The target is a cupin domain-containing protein from Actinomycetes.

Target sequence: MGDAGDAGAASGVAVVMRKNDRPVFRDPETGFERHMVSAAPGAGGAEMIVHYLAAQVSTGLLPAYPPGTEKQLVVLEGTLTVAIGGISETLNTGDSLFFQADADHGFANRTNAPCEYIMIISRRT

Starting binder sequence: MVKIIDYPFIYEAPDKKEYNASVRLVVNEKTAEVLDPEIKVPEELVPETYRLISDYMRIIAARELRK

Here is the predicted structure of the unmutated complex.
């Protein structure tokens, strides 16, 4: 019972999310968008979400999450300011960041150009 | 002390169908903690919309408390 039928599909559990099939959230007040990129929700304990943050828009400061929530991001276009526990970092296109989300944190685009970043949200056990 | 927030959003499903949705948040006014959120979409869409918006609920709560 060979794996011929499984070589690229079944036993490897490859799941594709096509760009045009992404579920999308839009906040009509600010134009902020979240596009669900994760093809298998919760796989490996992580979610992957593309964010679009319009010029001069801020999320505001999110209260700390329960311990164990981790966030990673990379800026795909534009510039992103990230505030974490009273410290601020400015990330340019191509810069990445990892942090424990157990401190107050927030995201802002303080420029006149759109910002696109992808975030991975995960939990440690 | 809690505050009730009704917040509109647009959900775009994979087939590009758009839903004018909303979420009702029960929010602790001092901590911005979201208690007992309720998403107003057809019931079959609640799991996916919740997954997509759950972290943003905390952002909505914090922002709306400042208004």
């Amino acid at each position: 019972m060979g794996d011929a039928g499984d070589a690229g599909a079944a036993s490897g559990v490859a799941v594709v999310m096509r760009k045009n099939d992404r579920p999308v959230f839009r906040d009509p007040e600010t134009g902020f968008e979240r596009h669900m990129v994760s093809a298998a929700p919760g796989a490996g304990g992580a979610e992957m979400i593309v964010h679009y943050l319009a010029a001069q828009v801020s999320t505001g400061l999110l209260p700390a999450y329960p311990p164990g929530t981790e966030k990673q991001l990379v800026v795909l276009e534009g510039t992103l300011t990230v505030a974490i526990g009273g410290i601020s970092e400015t990330l340019n296109t191509g810069d990445s960041l990892f942090f424990q989300a157990d401190a107050d944190h927030g995201f802002a685009n303080r420029t006149n150009a759109p910002c696109e970043y992808i975030m991975i949200i995960s939990r440690r056990t | 002390m809690v505050k009730i927030i009704d917040y509109p959003f647009i959900y775009e499903a994979p087939d590009k169908k758009e839903y004018n949705a909303s979420v009702r948040l029960v929010v602790n006014e001092k901590t911005a903690e979201v208690l007992d959120p309720e998403i107003k979409v057809p019931e079959e869409l609640v799991p996916e919309t919740y997954r997509l918006i759950s972290d943003y609920m905390r952002i909505i709560a914090a922002r709306e408390l400042r208004k």

All structures and binding effects described here are computed, and only experiments could confirm them.

Round 1 pairs L52I with K67E, and computed binding is essentially unchanged. In the binder's helix, isoleucine keeps the leucine's contacts with target P23, V24, F25 and M36 and also touches R34 and H35, while the backbone hydrogen bond to target R34 passes to binder I53. K67E removes a salt bridge to target E29. Either both mutations are tolerated or their effects cancel. The starting design remains the baseline.

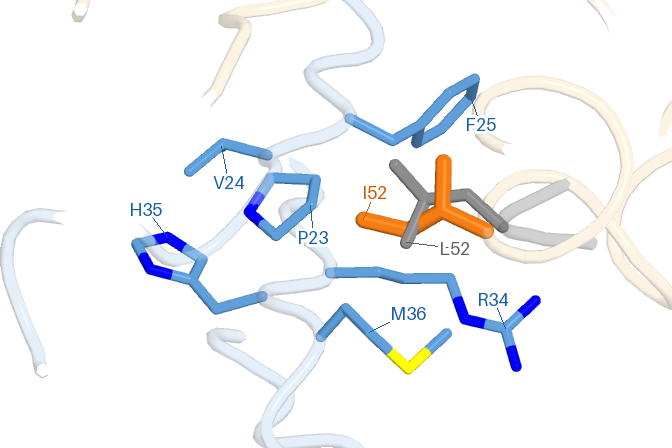
L52I beside target P23, V24, F25, R34, H35 and M36, with the old side chain in gray, the new one in orange and target residues in blue. Here and below, any dashes link polar atoms that lie close in one sampled model; the description keeps to bonds found in a majority of the models.

In round 2, K16G and Y50R together are predicted to impair binding. K16, on the binder's second strand, lies against target N20 and hydrogen-bonds to its backbone, and glycine loses both interactions. Helix position 50 makes no lasting contact as either tyrosine or arginine. The loss at N20 is the visible change, but an indirect effect of Y50R cannot be excluded. Neither mutation is kept.

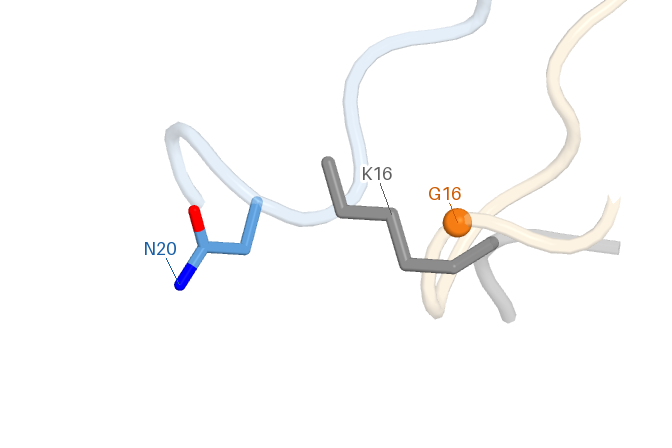
K16G and target N20.

Round 3 tests R63Q alone, and computed binding goes down. The arginine, late in the binder's helix, forms a salt bridge with target D27, whereas glutamine only grazes target T30. With D27 and E29 close together, this part of the target is acidic, and a neutral side chain probably cannot replace a positive one. R63 stays.

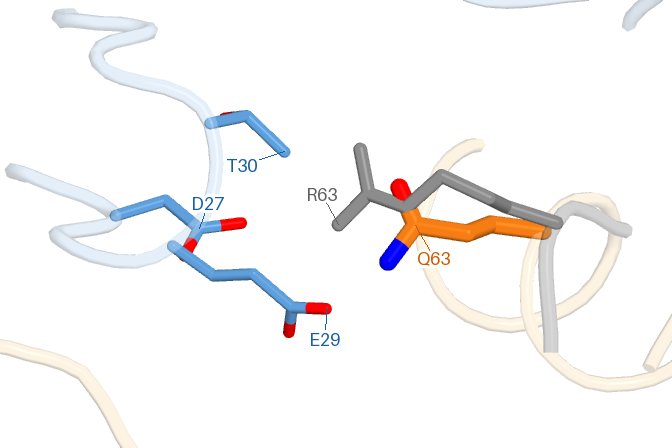
R63Q with target D27, E29 and T30.

Round 4 introduces Y11F, which is predicted to boost binding greatly. On the binder's first strand, the tyrosine only brushes target P23 and V24, but phenylalanine settles against P23. Removing the hydroxyl may let the ring sit more comfortably on the nonpolar proline. Elsewhere, binder L52 gains contact with target R34, while binder K16 and R58 lose some contact with target N20 and A64, respectively. The Y11F design becomes the baseline.

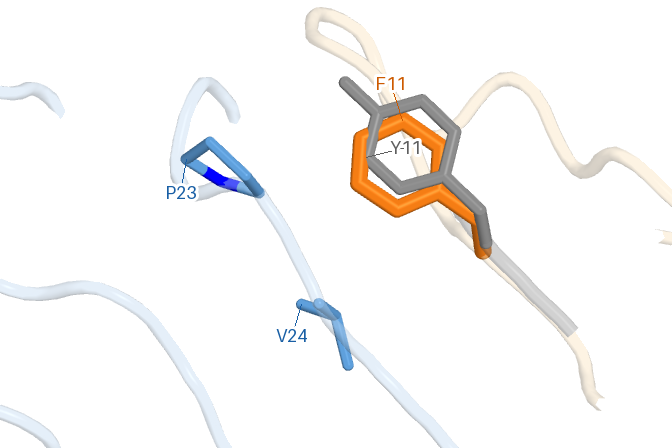
Y11F next to target P23 and V24.

R51M, in round 5, leaves computed binding about level. Methionine preserves this helix position's packing against target M36 and P41 and also touches target E47. The long aliphatic part of the arginine may therefore matter more here than its charge. With no clear gain, the baseline keeps R51.

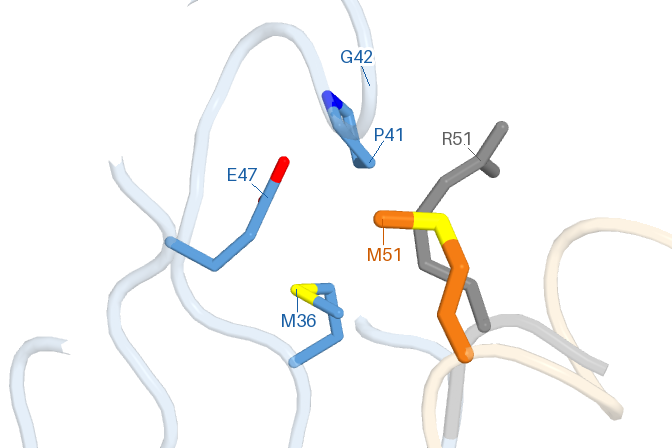
R51M among target M36, P41, G42 and E47.

Round 6 tries L52W, and the design is predicted to bind far more weakly. Tryptophan still touches target P23, F25 and M36, but loses the leucine's contacts with V24 and R34, including the backbone hydrogen bond. Contacts also shift further along the helix, where binder I59 leaves target T59 and binder A62 meets target P63. Since isoleucine was accommodated in round 1, the likely problem is bulk, with the large ring changing how the helix sits. L52 is retained.

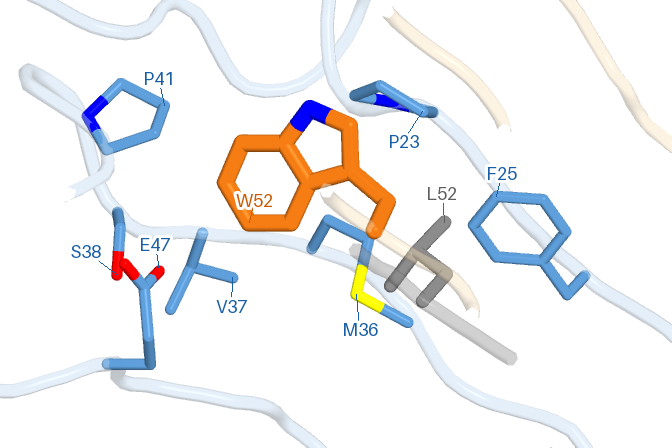
L52W surrounded by target P23, F25, M36, V37, S38, P41 and E47.

In round 7, F11W is computed to be strongly unfavorable. Tryptophan contacts target P23 just as phenylalanine does, but the neighboring binder E12 no longer rests against target V24. Contacts gained by binder K16 and R58 do not compensate. These small shifts hardly explain so large a drop, although the results for tyrosine and tryptophan both suggest a site suited to a compact, wholly nonpolar ring. F11 stays.

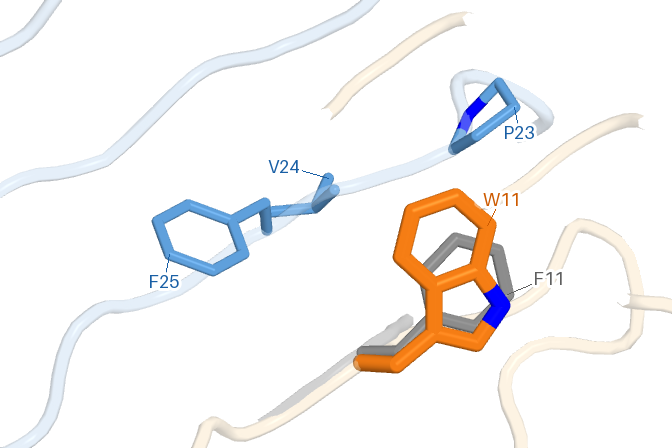
F11W near target P23, V24 and F25.

Round 8 combines P14K and E29P, and computed binding goes up. At the end of the binder's first strand, lysine touches target D21 as the proline did. The binder's own position 29 lies in a loop and stays clear of the target. Binder K16 regains its packing against target N20, but binder E18 loses its salt bridge to target R26, and binder D15 comes near the similarly charged target D21. Lysine may suit that acidic spot, or proline may steady the loop, and the two cannot be separated here. Both enter the baseline.

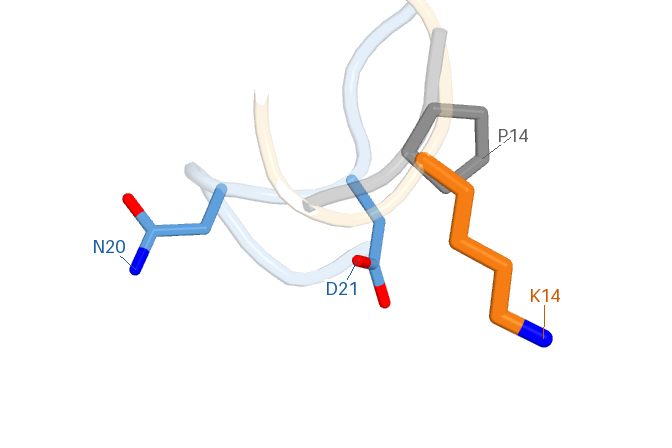
P14K beside target N20 and D21.

Round 9 brings K14L and R63S, a pair predicted to diminish binding sharply. Leucine trades target D21 for the nonpolar M17 and P23, and the adjacent binder D15 loses its backbone hydrogen bonds to target N20 and D21. At the other end of the interface, serine gives up the arginine's salt bridges to target D27 and E29. Either disruption could contribute, and a restored bridge from binder E18 to target R26 does not make up for them. The baseline is unchanged.

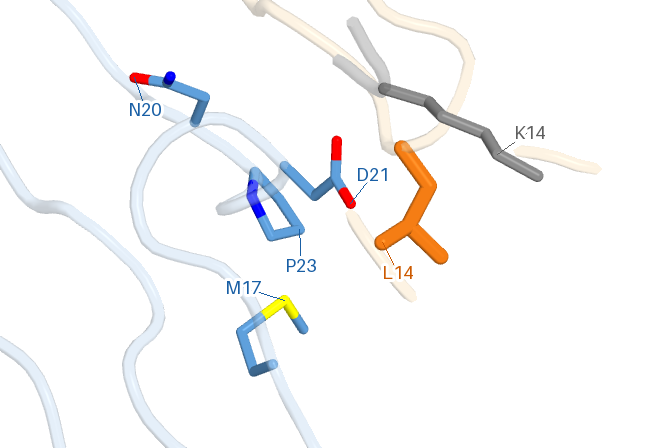
K14L with target M17, N20, D21 and P23.

In round 10, A13G with I59E is predicted to improve binding. Glycine, on the first strand, remains in only light contact with target N20 and R22 and now also skims D21. In the helix, glutamate touches target T59 and G60, where isoleucine touched T59 and L62. Binder R51 gains a salt bridge to target E47, and binder D55 and Y56 gain contacts with target L62 and T59, respectively. The glutamate forms no salt bridge of its own, so the benefit may come from a better-seated helix, though neither mutation can be credited alone. Both are carried forward.

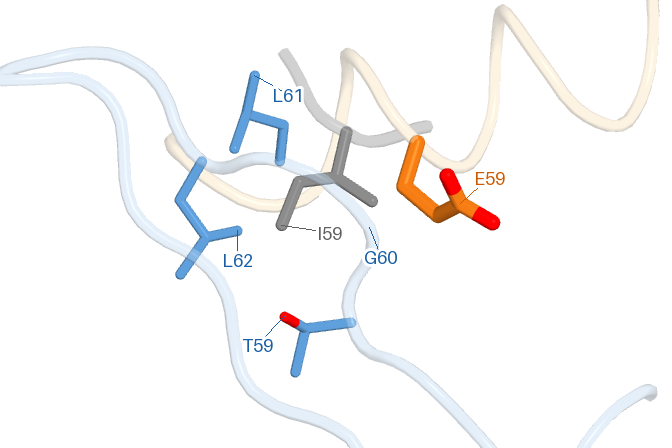
I59E along target T59, G60, L61 and L62.

Round 11 makes Y7K and E12V on the first strand, and computed binding goes down steeply. Lysine replaces the tyrosine's hydrogen bond and packing at target D27 with a salt bridge to target E29. Valine keeps the backbone pairing with target V24 but loses the glutamate's packing and salt bridge with R26. The backbone bonds from binder D15 and K16 to the target's N20–D21 segment also disappear, suggesting that the disturbance spreads along the strand. Both mutations are discarded.

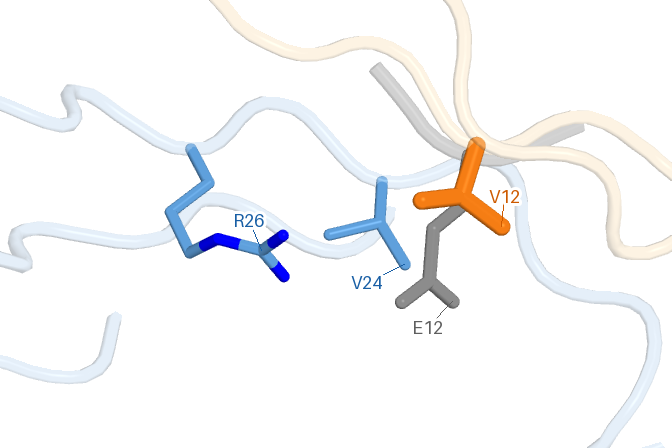
E12V facing target V24 and R26.

D15N and P37A, in round 12, are computed to be about neutral. In the turn between the binder's first two strands, asparagine makes the same backbone hydrogen bonds to target N20 and D21 as aspartate. Position 37, on the third strand, does not engage the target before or after. The baseline stands.

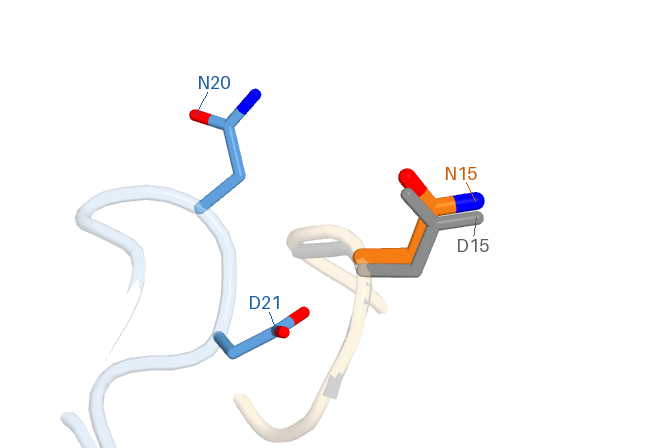
D15N beside target N20 and D21.

With K16A and Y56E in round 13, the design is predicted to bind much more weakly. Alanine retains the backbone pairing with target N20 but loses the lysine's packing there. In the helix, Y56 lies against target F25, D27, F32 and T59 and hydrogen-bonds to D27. Glutamate still reaches the two phenylalanines and touches target R34, but it loses the hydrogen bond and places a negative charge near D27. Exchanging an aromatic ring for an acid here is the likelier cause, although K16A may share in it. Neither is adopted.

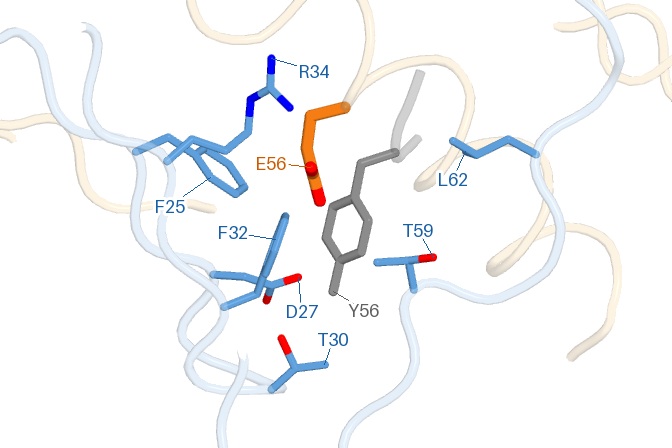
Y56E among target F25, D27, T30, F32, R34, T59 and L62.

Round 14 tests D15N by itself, and computed binding barely moves. The hydrogen bonds to target N20 and D21 again persist. Because they use the binder's backbone, the side chain's charge appears to matter little, even with an acidic target residue nearby. D15 remains.

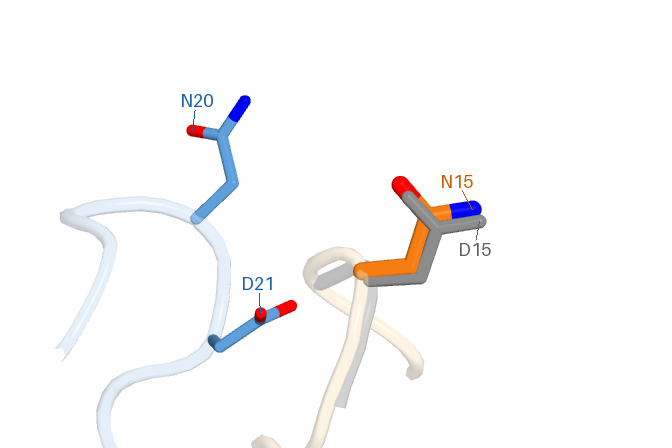
D15N with target N20 and D21.

Round 15 couples V2E with D15N, with no appreciable change in predicted binding. Position 2, at the binder's N terminus, makes no stable contact with the target as valine or glutamate, and N15 holds the same backbone bonds as before. Adding a charge at this position seems to have little consequence, and the baseline is kept.

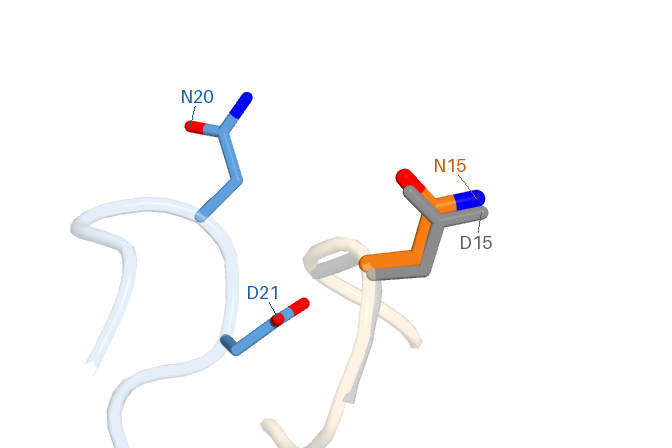
D15N and the target's N20 and D21.

In round 16, F9L and E18A are predicted to impair binding severely. Leucine still touches target F25 from the first strand, but it cannot offer contact between two aromatic rings. Alanine, on the second strand, removes a salt bridge to target R26. Contact with target V24 also shifts from binder E12 to F11. The E18 bridge was lost in round 8 while predicted binding improved, which casts some suspicion on F9L without isolating it. Both original residues stay.

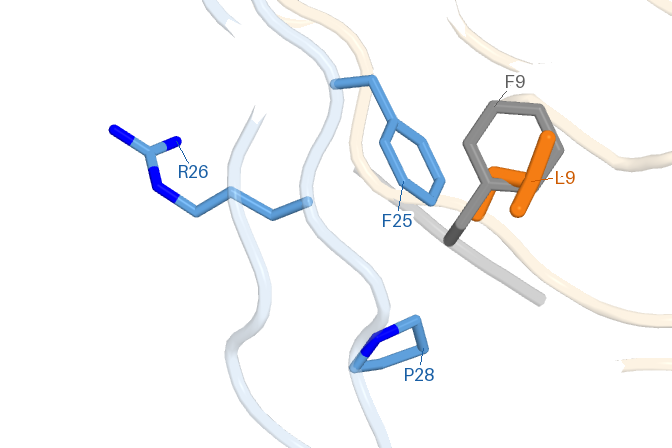
F9L near target F25, R26 and P28.

Round 17 substitutes K14R, and computed binding holds steady. In the current baseline the lysine only skims target N20 and D21, while arginine makes firmer contact with D21. Both are long and positively charged, which may be why they serve about equally well beside this aspartate. K14 is retained.

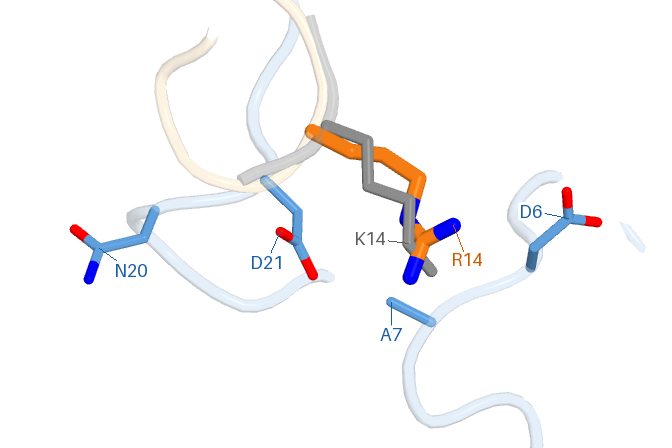
K14R with target D6, A7, N20 and D21.

Round 18 joins E12Q and K16G, and the predicted effect on binding is negligible. Glutamine keeps its backbone pairing and packing with target V24 but loses contact with R26, including the salt bridge. Glycine keeps the backbone pairing with target N20. Meanwhile, binder K14 forms a salt bridge to target D21 and binder D15 adds a backbone hydrogen bond to target N20, which may offset the losses. Unlike in rounds 2 and 11, where these positions also changed, the hydrogen bonding to N20 survives. The baseline does not change.

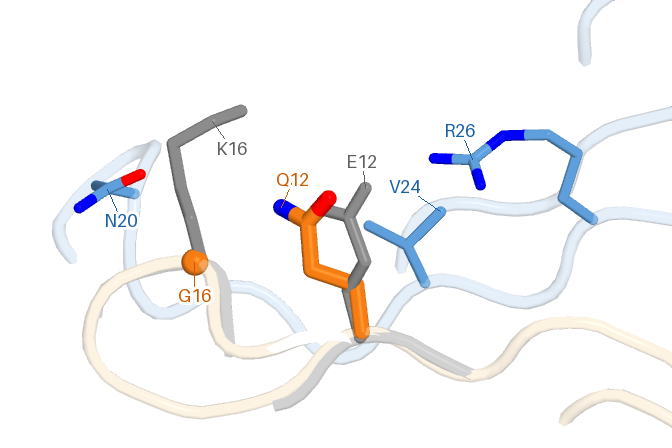
E12Q and K16G with target N20, V24 and R26.

In round 19, R63S alone is computed to be unfavorable. Serine loses the salt bridges to target D27 and E29, and binder Y56 also loses its packing against D27. This agrees with R63Q and supports a need for positive charge here. The drop is smaller than in round 9, hinting that K14L added to that one, although the baselines differ. R63 is kept.

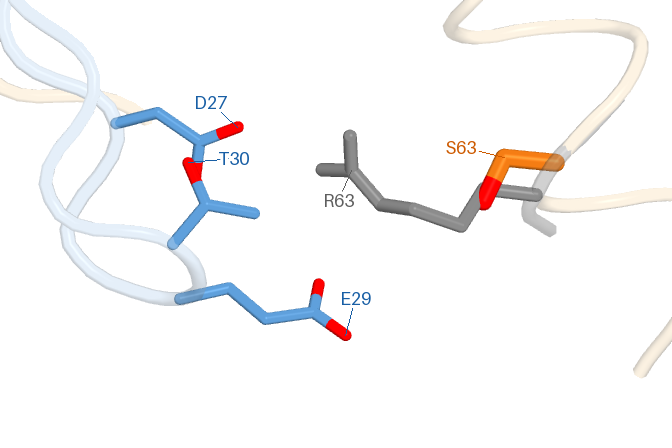
R63S with target D27, E29 and T30.

The best design overall is the baseline set in round 10. It carries Y11F, A13G, P14K, E29P and I59E, has a confidently modelled interface, and is predicted to bind far more tightly than the starting design.

Final binder sequence: MVKIIDYPFIFEGKDKKEYNASVRLVVNPKTAEVLDPEIKVPEELVPETYRLISDYMREIAARELRK

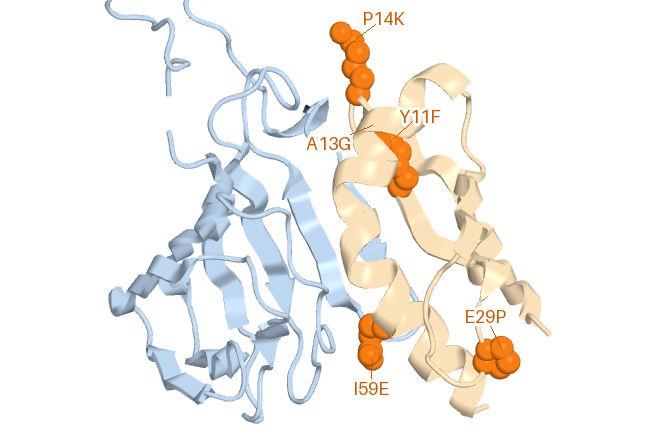
The final complex, with the target in pale blue, the binder in pale orange and the side chains that differ from the start as orange spheres.

For this target, the predictions favor a binder that lays a strand along the target's V24–R26 edge and a helix across its F25, F32 and M36. Binder I10 and E12 pair with that edge through their backbones, and D15 and K16 extend the hydrogen bonding to target N20 and D21. Preserving these backbone bonds seems more important than keeping the side chains at 12, 15 and 16.

The clearest side-chain preferences are phenylalanine at binder position 11 against target P23, a medium-sized aliphatic residue at 52, and arginine at 63 facing target D27 and E29. Lysine or arginine suits position 14, and either arginine or methionine fits 51. G13, P29 and E59 are supported only as parts of paired changes. The binder's aromatic Y7, F9 and Y56 also look worth keeping, though each was replaced only alongside another mutation. The predictions argue against tryptophan at 11 or 52, tyrosine at 11, a neutral residue at 63 and, less certainly, an acid at 56 next to the target's D27.